The surface that the nanobody covered on its target, the glycine cleavage system H protein, was built largely from β-strands, together with neighbouring loops and a stretch of helix. Acidic and nonpolar side chains lay close together across it. All structures and effects on binding described here were computed from models of the complex, and none was measured.

Target sequence: MTTYYTKEHEWLRVDGDVATVGITAHAAEELGEIVFFEVTAQGAIKQGDSAAVVESVKAASDIYAPVNGEVVEANPALADDPSLINSAPEADGWMFTMRLADAAQLDDLLDAEAYKALIG

Starting nanobody sequence: EVQLVESGGGLVQAGGSLGLSCSASGLTVSRNTMGWYRQAPGKQREFVARIFQSGYLSYADTVKGRFTISRDNAKNTVYLQMNSLKPEDTAVYYCSSQRGISPEYWGQGTLVTVSS

This is the structural model for those sequences.
């Protein structure tokens, strides 16, 4: 199981041909208290397309697909408690799962060291 | 190079309607979260409405049910239809665009005055 990162502060945790996607603790801190979350994509998505939306008390953002693939499942816990994204952004606050279309696209993403360097 | 140009502002009586337009150049409205904000004299700029890249819509509580944001991707234009206008809607209205968590680009603004 390998974790990748985007410059838009998404993480992607890959296990075989299925991946779990969320936002980093850094992004969750920048957004502040999250009050709304919804996966807006169904089925096929392309790298960089909006897959979900998140709103906090002070900000809002699209959540972008890290790679091409297909959305499989939205985290049902976030419907009841979107603040899980704040309290456990890289654990129970995962946003959606997706099936990868092209594993070669993972080579375009950041590893943990490169992401740590990005956020300083 | 990025330019957002608002139009459609003016004077309108309370209860009336007004449509605003925002023409974009240097960016593609369908690939950005586009928004409308407003600023009354002496007050902070406040969120009005937003259309996400996905097409999802978000509104400030104070305008929900009265204002509608939309976009025309072929014309690269964003709209704000304002109905049931109130004097407290008087402000300069700004179009915005963002890909991150906050607006990066702003228009020059268009004044909307709602008389009682």
């Amino acid at each position: 199981m390998t974790t990748y990162y985007t410059k838009e502060h998404e993480w992607l945790r890959v296990d075989g041909d299925v991946a779990t996607v969320g936002i980093t603790a850094h992004a969750a801190e920048e957004l502040g208290e999250i009050v709304f979350f919804e996966v807006t994509a169904q089925g096929a998505i392309k790298q960089g397309d909006s897959a979900a939306v998140v709103e906090s008390v002070k900000a809002a953002s699209d959540i972008y697909a890290p790679v091409n693939g297909e959305v499989v499942e939205a985290n049902p816990a976030l419907a009841d408690d979107p603040s899980l994204i704040n309290s456990a952004p890289e654990a129970d606050g995962w946003m959606f799962t997706m099936r990868l279309a092209d594993a070669a696209q993972l080579d375009d993403l950041l590893d943990a060291e490169a992401y740590k360097a990005l956020i300083g | 190079e990025v330019q957002l140009v608002e139009s459609g502002g003016g004077l309108v009586q309370a209860g009336g309607s007004l449509g605003l337009s925002c023409s974009a150049s240097g960016l593609t409205v369908s690939r950005n979260t586009m928004g409308w904000y407003r600023q009354a004299p002496g007050k902070q700029r406040e969120f009005v409405a937003r259309i996400f890249q996905s097409g999802y819509l978000s509104y400030a509580d104070t305008v929900k049910g009265r204002f509608t944001i939309s976009r025309d991707n072929a014309k690269n234009t964003v709209y704000l239809q304002m109905n049931s206008l109130k004097p407290e809607d008087t402000a300069v209205y700004y179009c915005s665009s963002q890909r991150g968590i906050s607006p990066e680009y702003w228009g020059q603004g268009t004044l909307v005055t709602v008389s009682s």

Residues are numbered sequentially along each chain, not by an antibody scheme. At the start, the binder's CDR2 loop lay across the target strands bearing Val53, Glu55 and Ala60 to Asp62. CDR1 also touched Asp62, while CDR3 reached Tyr64 and the helical Leu31. Each variant was made from the best design up to that point, called the parent, and was compared with it.

With Phe52 to Tyr in place in CDR2, predicted binding was weaker than for the parent. The phenylalanine had rested against target Val53, Glu55, Ala60, Ser61 and Asp62, in the middle of the site. The added hydroxyl may have been costly to bury there, but the variant could not be placed reliably on the target, so the cause remained uncertain. Phe52 was kept.

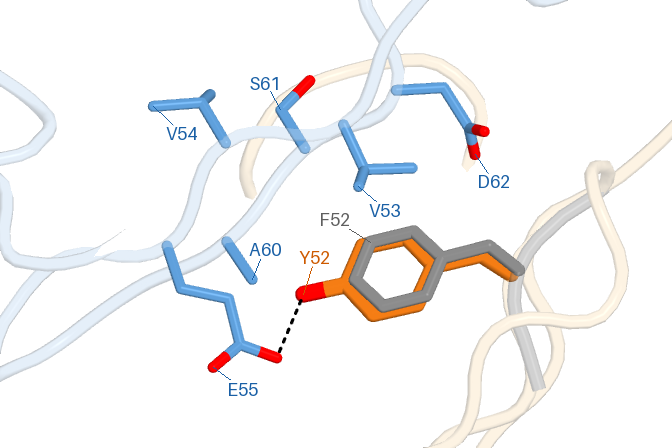
Phe52 to Tyr near target Val53, Glu55, Ala60 and Asp62, with the old side chain in gray, the new one in orange and target residues in blue. Dashes in these pictures mark polar contacts in a single prediction; the discussion ignores those that don't recur across predictions.

The neighbouring substitution, Gln53 to Ala, improved modelled binding. The glutamine had leaned on target Ser50. Alanine gave up that contact, but its backbone formed a hydrogen bond to target Asp62, and the binder's Arg99 gained one to the backbone of target Gly48. Removing a long side chain probably let the loop settle closer. This variant became the parent.

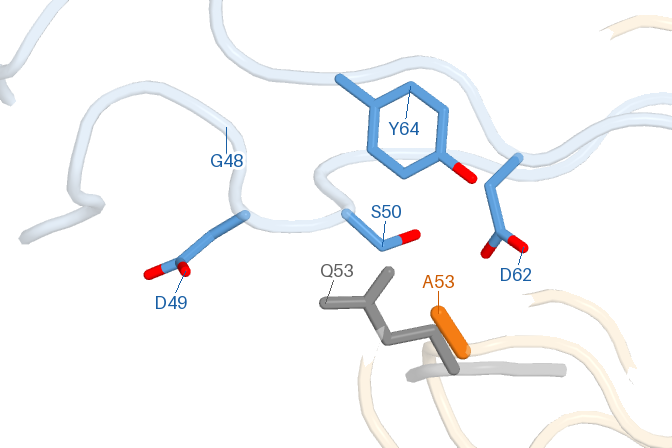
Gln53 to Ala, with target Gly48, Ser50 and Asp62.

The Tyr56 to Arg variant, also altered in CDR2, kept its predicted affinity. Like the tyrosine, the arginine lay against target Phe36 and Val53, and it added salt bridges to Glu38 and Glu55. The binder's Arg99 also paired with target Glu8. However, the binder's Arg50 and Ser58 both lost their bonds to Glu55, so the gains and losses may have cancelled. The parent was retained.

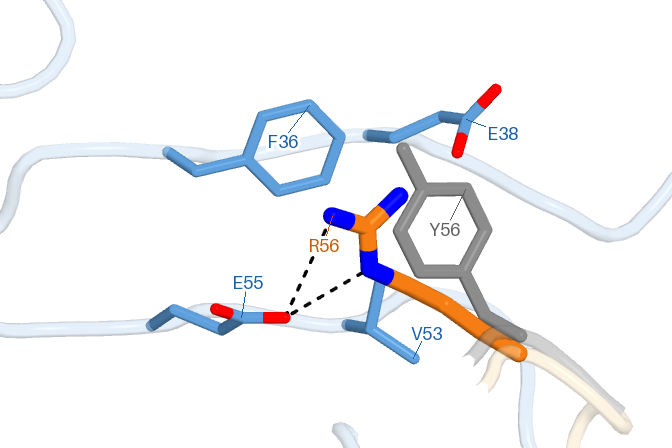
Tyr56 to Arg, with target Phe36, Glu38, Val53 and Glu55.

With Arg50 to Tyr introduced in CDR2, the computed affinity fell. Tyrosine preserved the contact with target Ala60 but could not replace the salt bridge to Glu55, and the binder's Phe52 also lost touch with that glutamate. A new pairing of Arg99 with target Glu8 did not make up the difference. Arg50 stayed, apparently because Glu55 was better served with a positive partner.

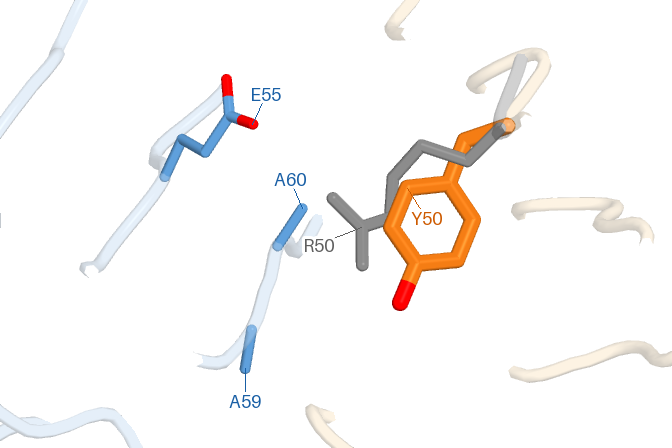
Arg50 to Tyr, with target Glu55, Ala59 and Ala60.

With Ser58 to Arg in place in CDR2, predicted binding was about the same as the parent's. The serine's hydrogen bond to target Glu55 became a salt bridge, but that glutamate was already paired with the binder's Arg50, so more charge may have offered little. Elsewhere, the binder's Arg31 replaced Arg99 in bonding to target Tyr64, Ile101 reached target His9, and Gln98 lost its hydrogen bond to the backbone of target Ala60. The substitution was not adopted.

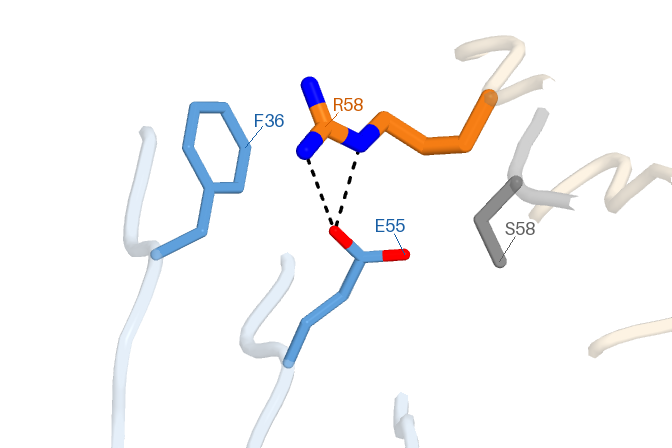
Ser58 to Arg, with target Phe36 and Glu55.

Phe52 to Met did not appreciably move modelled binding. Methionine covered the same target residues as the ring except Glu55, which took a hydrogen bond from the binder's Tyr56 instead. Arg99 paired with target Glu8, and Gln98 released Ala60. Position 52 thus seemed to accept a flexible nonpolar side chain as well as an aromatic one. The parent was unchanged.

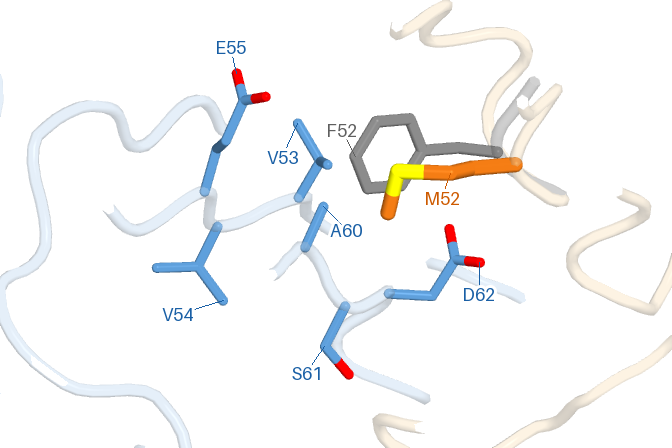
Phe52 to Met, with target Val53, Glu55, Ala60, Ser61 and Asp62.

The variant combining Arg31 to Lys, Ser58 to Asn and Gln98 to Gly lost a great deal of predicted affinity. In the parent, these residues, one from each CDR, had formed a salt bridge with target Asp49 and hydrogen bonds to Glu55 and the Ala60 backbone, respectively. The model found no dependable binding orientation for the variant, and the loss could not be assigned to any one substitution. All three were discarded.

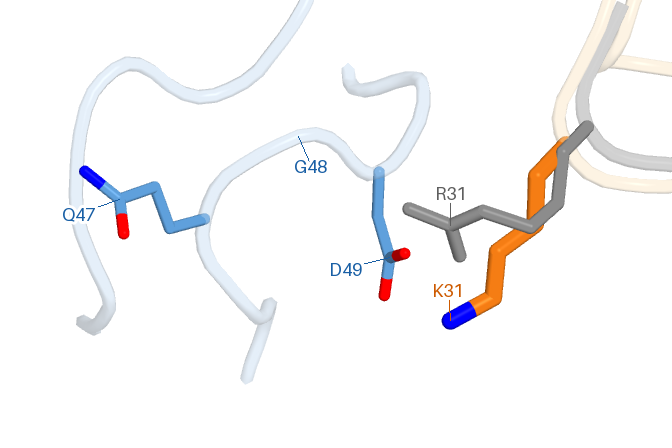
Arg31 to Lys, with target Gln47, Gly48 and Asp49.

With Gln98 to Arg introduced in CDR3, the computed affinity rose. The arginine's own contacts did not explain this, since it lost the hydrogen bond to target Ala60 and only grazed Ala59, Ala60 and Tyr64. The benefit may have been indirect. The binder's Thr33 gained a hydrogen bond to the backbone of target Asp62, Ile101 reached target His9, and Arg31 took over the bond to Tyr64 from Arg99. This became the parent.

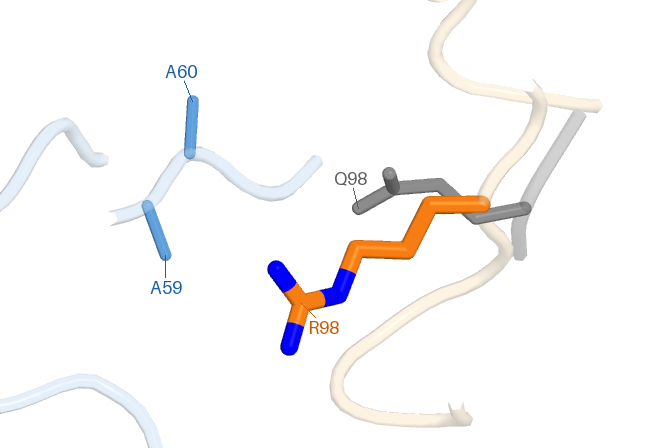
Gln98 to Arg, with target Ala59 and Ala60.

With Ser54 to Pro in place in CDR2, predicted binding was weaker than the parent's. The serine had touched target Thr40 and used its backbone to bond to Asp62. Proline kept the Thr40 contact and added target Ser50 and Val53, but it has no amide hydrogen to donate, and the bond disappeared. That bond probably mattered more than the extra packing. Ser54 was retained.

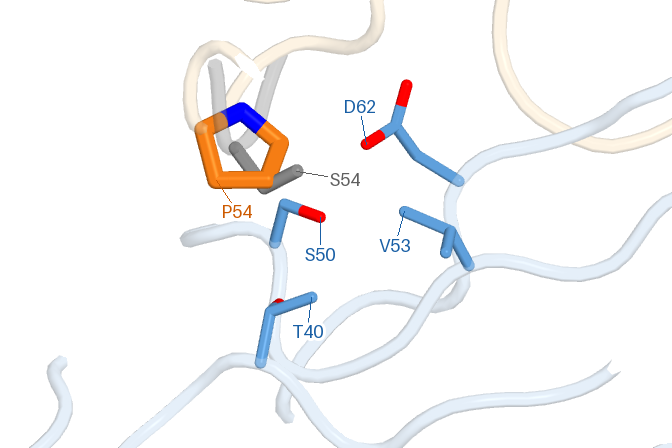
Ser54 to Pro, with target Thr40, Ser50, Val53 and Asp62.

Together, Phe52 to Arg, Ser54 to Gln and Ile101 to Trp severely impaired modelled binding. They put a charge at the central contact with target Val53 and Ala60, a longer side chain beside Thr40, and a very bulky ring where the CDR3 isoleucine had met His9, Ala27, Glu30 and Leu31. Any of these might have been disruptive, and no trustworthy complex emerged to distinguish them. The parent stood.

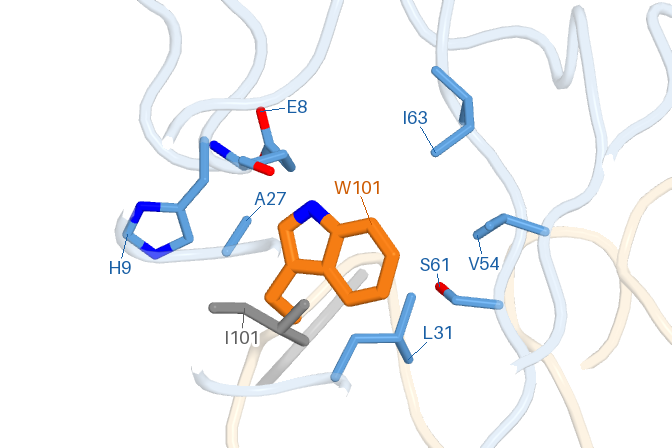
Ile101 to Trp, with target His9, Ala27, Leu31 and Ile63.

The variant carrying Phe52 to Tyr, Tyr56 to Phe and Arg99 to Met lost predicted affinity. Here Tyr52 kept the phenylalanine's contacts and added a hydrogen bond to target Glu55, while Phe56 still lay against target Phe36 and Val53. Met99 stayed on target Tyr64 but lacked the arginine's salt bridge to Glu8 and hydrogen bond to the Gly48 backbone. Those losses were a plausible cause, although Tyr52 had also been unfavorable alone. None was carried forward.

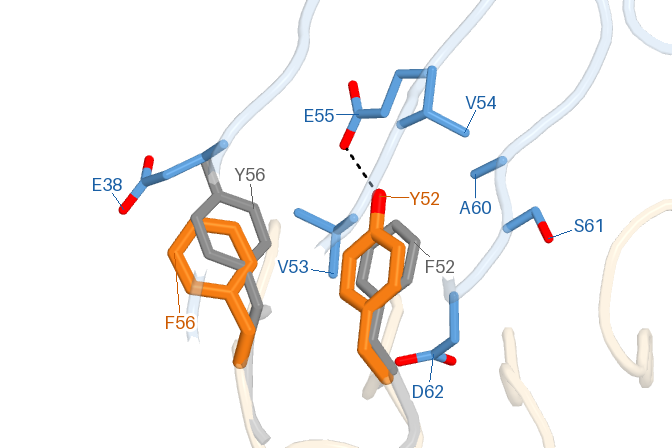
Phe52 to Tyr and Tyr56 to Phe, with target Glu38, Val53, Glu55 and Asp62.

With Ser54 to Ala, Tyr56 to Arg and Ile101 to Phe introduced, the computed affinity rose. Ala54 kept both the contact with target Thr40 and the backbone bond to Asp62. Arg56 left target Val53, stayed against Phe36, and formed salt bridges with Glu38 and Glu55. Phe101 gave up target Glu30 but retained His9, Ala27 and Leu31 and extended to Ile23, Ser61 and Ile63. Fuller coverage of this largely nonpolar pocket was an attractive explanation, since Arg56 alone had been neutral in an earlier parent, but no variant isolated Phe101. All three entered the new parent.

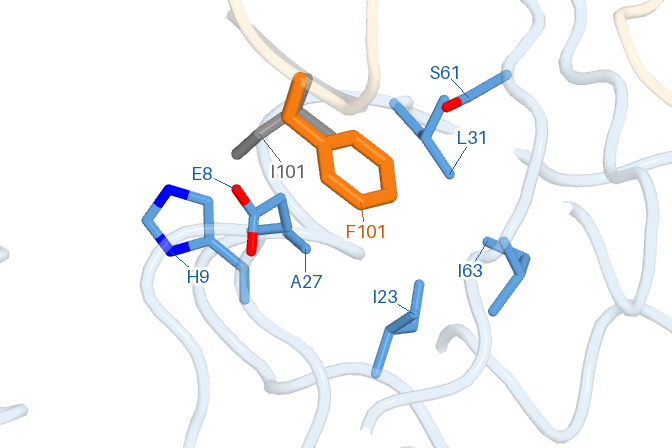
Ile101 to Phe, with target His9, Ile23, Ala27, Leu31, Ser61 and Ile63.

With Arg31 to Lys, Ala53 to Gln and Arg98 to Gln in place, predicted binding was weaker than the parent's. Arg31 had engaged target Gly48, Asp49 and Tyr64, whereas lysine made no lasting contact despite having the same charge. The other substitutions reversed earlier gains. Gln53 returned to target Ser50 while keeping the backbone bond to Asp62, and Gln98 only brushed Ala60. The binder's Thr33 also lost its bond to the Asp62 backbone, and Phe101 withdrew from target Ile23 and Ile63. The blame could not be divided, and the parent was kept.

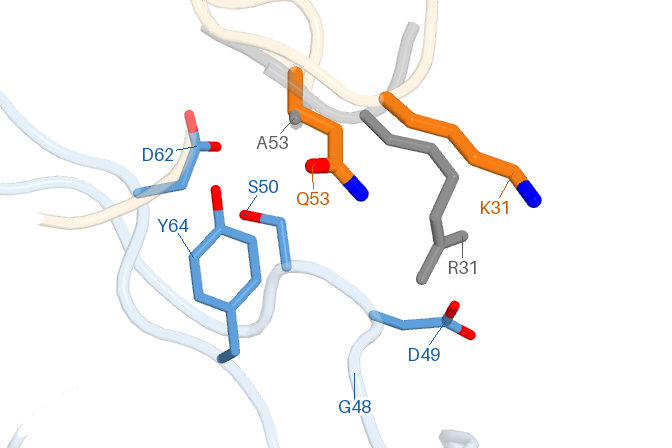
Ala53 to Gln and Arg31 to Lys, with target Gly48, Asp49, Ser50, Asp62 and Tyr64.

The combination of Phe52 to Tyr, Ser58 to Ile and Phe101 to Leu greatly impaired modelled binding. Tyr52 again bonded to target Glu55, but Ile58 could not replace the serine's hydrogen bond to that residue and scarcely reached it. The smaller Leu101 held target His9, Ala27 and Leu31 but not Ile23, Ser61 or Ile63, and the binder's Thr33 lost its bond to the Asp62 backbone. Several losses probably added up, and the variant was set aside.

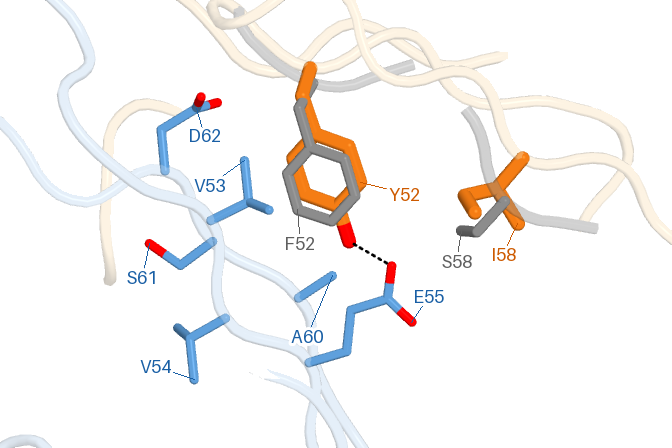
Phe52 to Tyr and Ser58 to Ile, with target Val53, Glu55, Ala60 and Asp62.

The variant with Arg50 to Tyr, Arg56 to Trp and Phe101 to Arg lost much of its predicted affinity. It removed both arginines that had paired with target Glu55, one of which also served Glu38, and put a charge at the position facing Ile23, Leu31 and Ile63. Both kinds of mismatch may have contributed, though the modelled placement was too uncertain to show how. The parent remained.

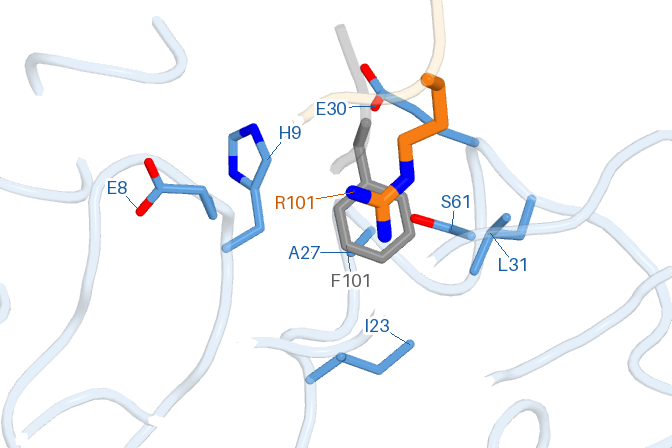
Phe101 to Arg, with target His9, Ile23, Ala27 and Leu31.

With Thr33 to Lys, Arg50 to Asp and Phe101 to Leu introduced, the computed affinity fell. Lys33 exchanged the threonine's hydrogen bonds to target Asp62 for one to the Ala60 backbone. Asp50, plausibly repelled by target Glu55, made no stable contact, and the binder's Phe52 and Ser58 lost that glutamate too. Leu101 touched only target Ala27 and Leu31. New bonds from the binder's Arg31 to the target Gln47 backbone and from Arg99 to Glu8 did not compensate, and these substitutions were dropped.

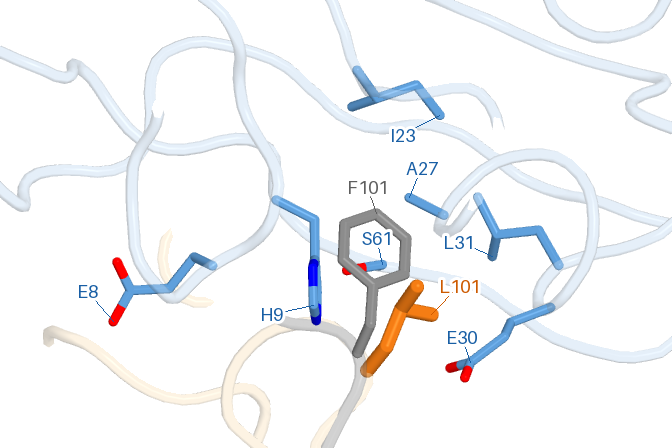
Phe101 to Leu, with target His9, Ile23, Ala27, Leu31 and Ser61.

The best design overall therefore carried Gln53 to Ala, Ser54 to Ala, Tyr56 to Arg, Gln98 to Arg and Ile101 to Phe. It was predicted to bind far better than the starting nanobody, with moderate confidence in the modelled interface.

Final nanobody sequence: EVQLVESGGGLVQAGGSLGLSCSASGLTVSRNTMGWYRQAPGKQREFVARIFAAGRLSYADTVKGRFTISRDNAKNTVYLQMNSLKPEDTAVYYCSSRRGFSPEYWGQGTLVTVSS

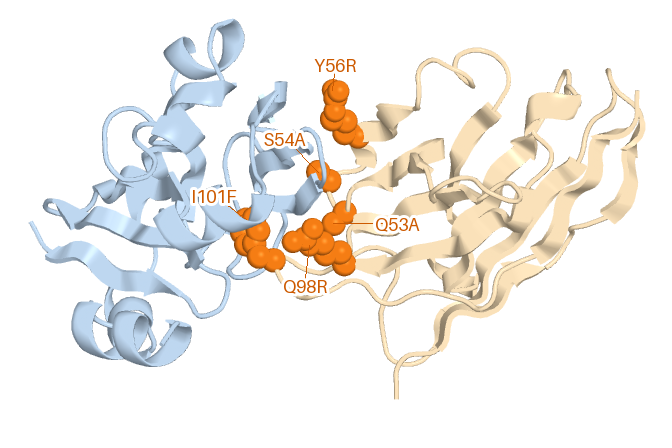
The final complex, with the target in pale blue, the binder in pale orange and the side chains that differ from the start as orange spheres.

The predictions favored a binder with a nonpolar centre and well-placed polar partners around it. Binder position 52 suited phenylalanine or methionine over target Val53 and Ala60. The best design had alanines at 53 and 54, whose backbones bonded to target Asp62 alongside Thr33. Its Arg50, Arg56 and Ser58 served target Glu55, with Arg56 also reaching Glu38, while Arg31 and Arg99 held the region of Gly48, Asp49 and Tyr64. Arginine was preferred to glutamine at 98 despite little direct contact, and Phe101 filled the pocket lined by target Ile23, Ala27, Leu31 and Ile63, although its benefit was seen only in combination.

The predictions argued most directly against tyrosine at 50 or 52 and proline at 54, and an extra arginine beside Glu55 brought no gain by itself. More tentatively, because they appeared only in combinations, they disfavored lysine at 31 or 33, an acid at 50, loss of arginine at 99, and leucine, tryptophan or arginine at 101.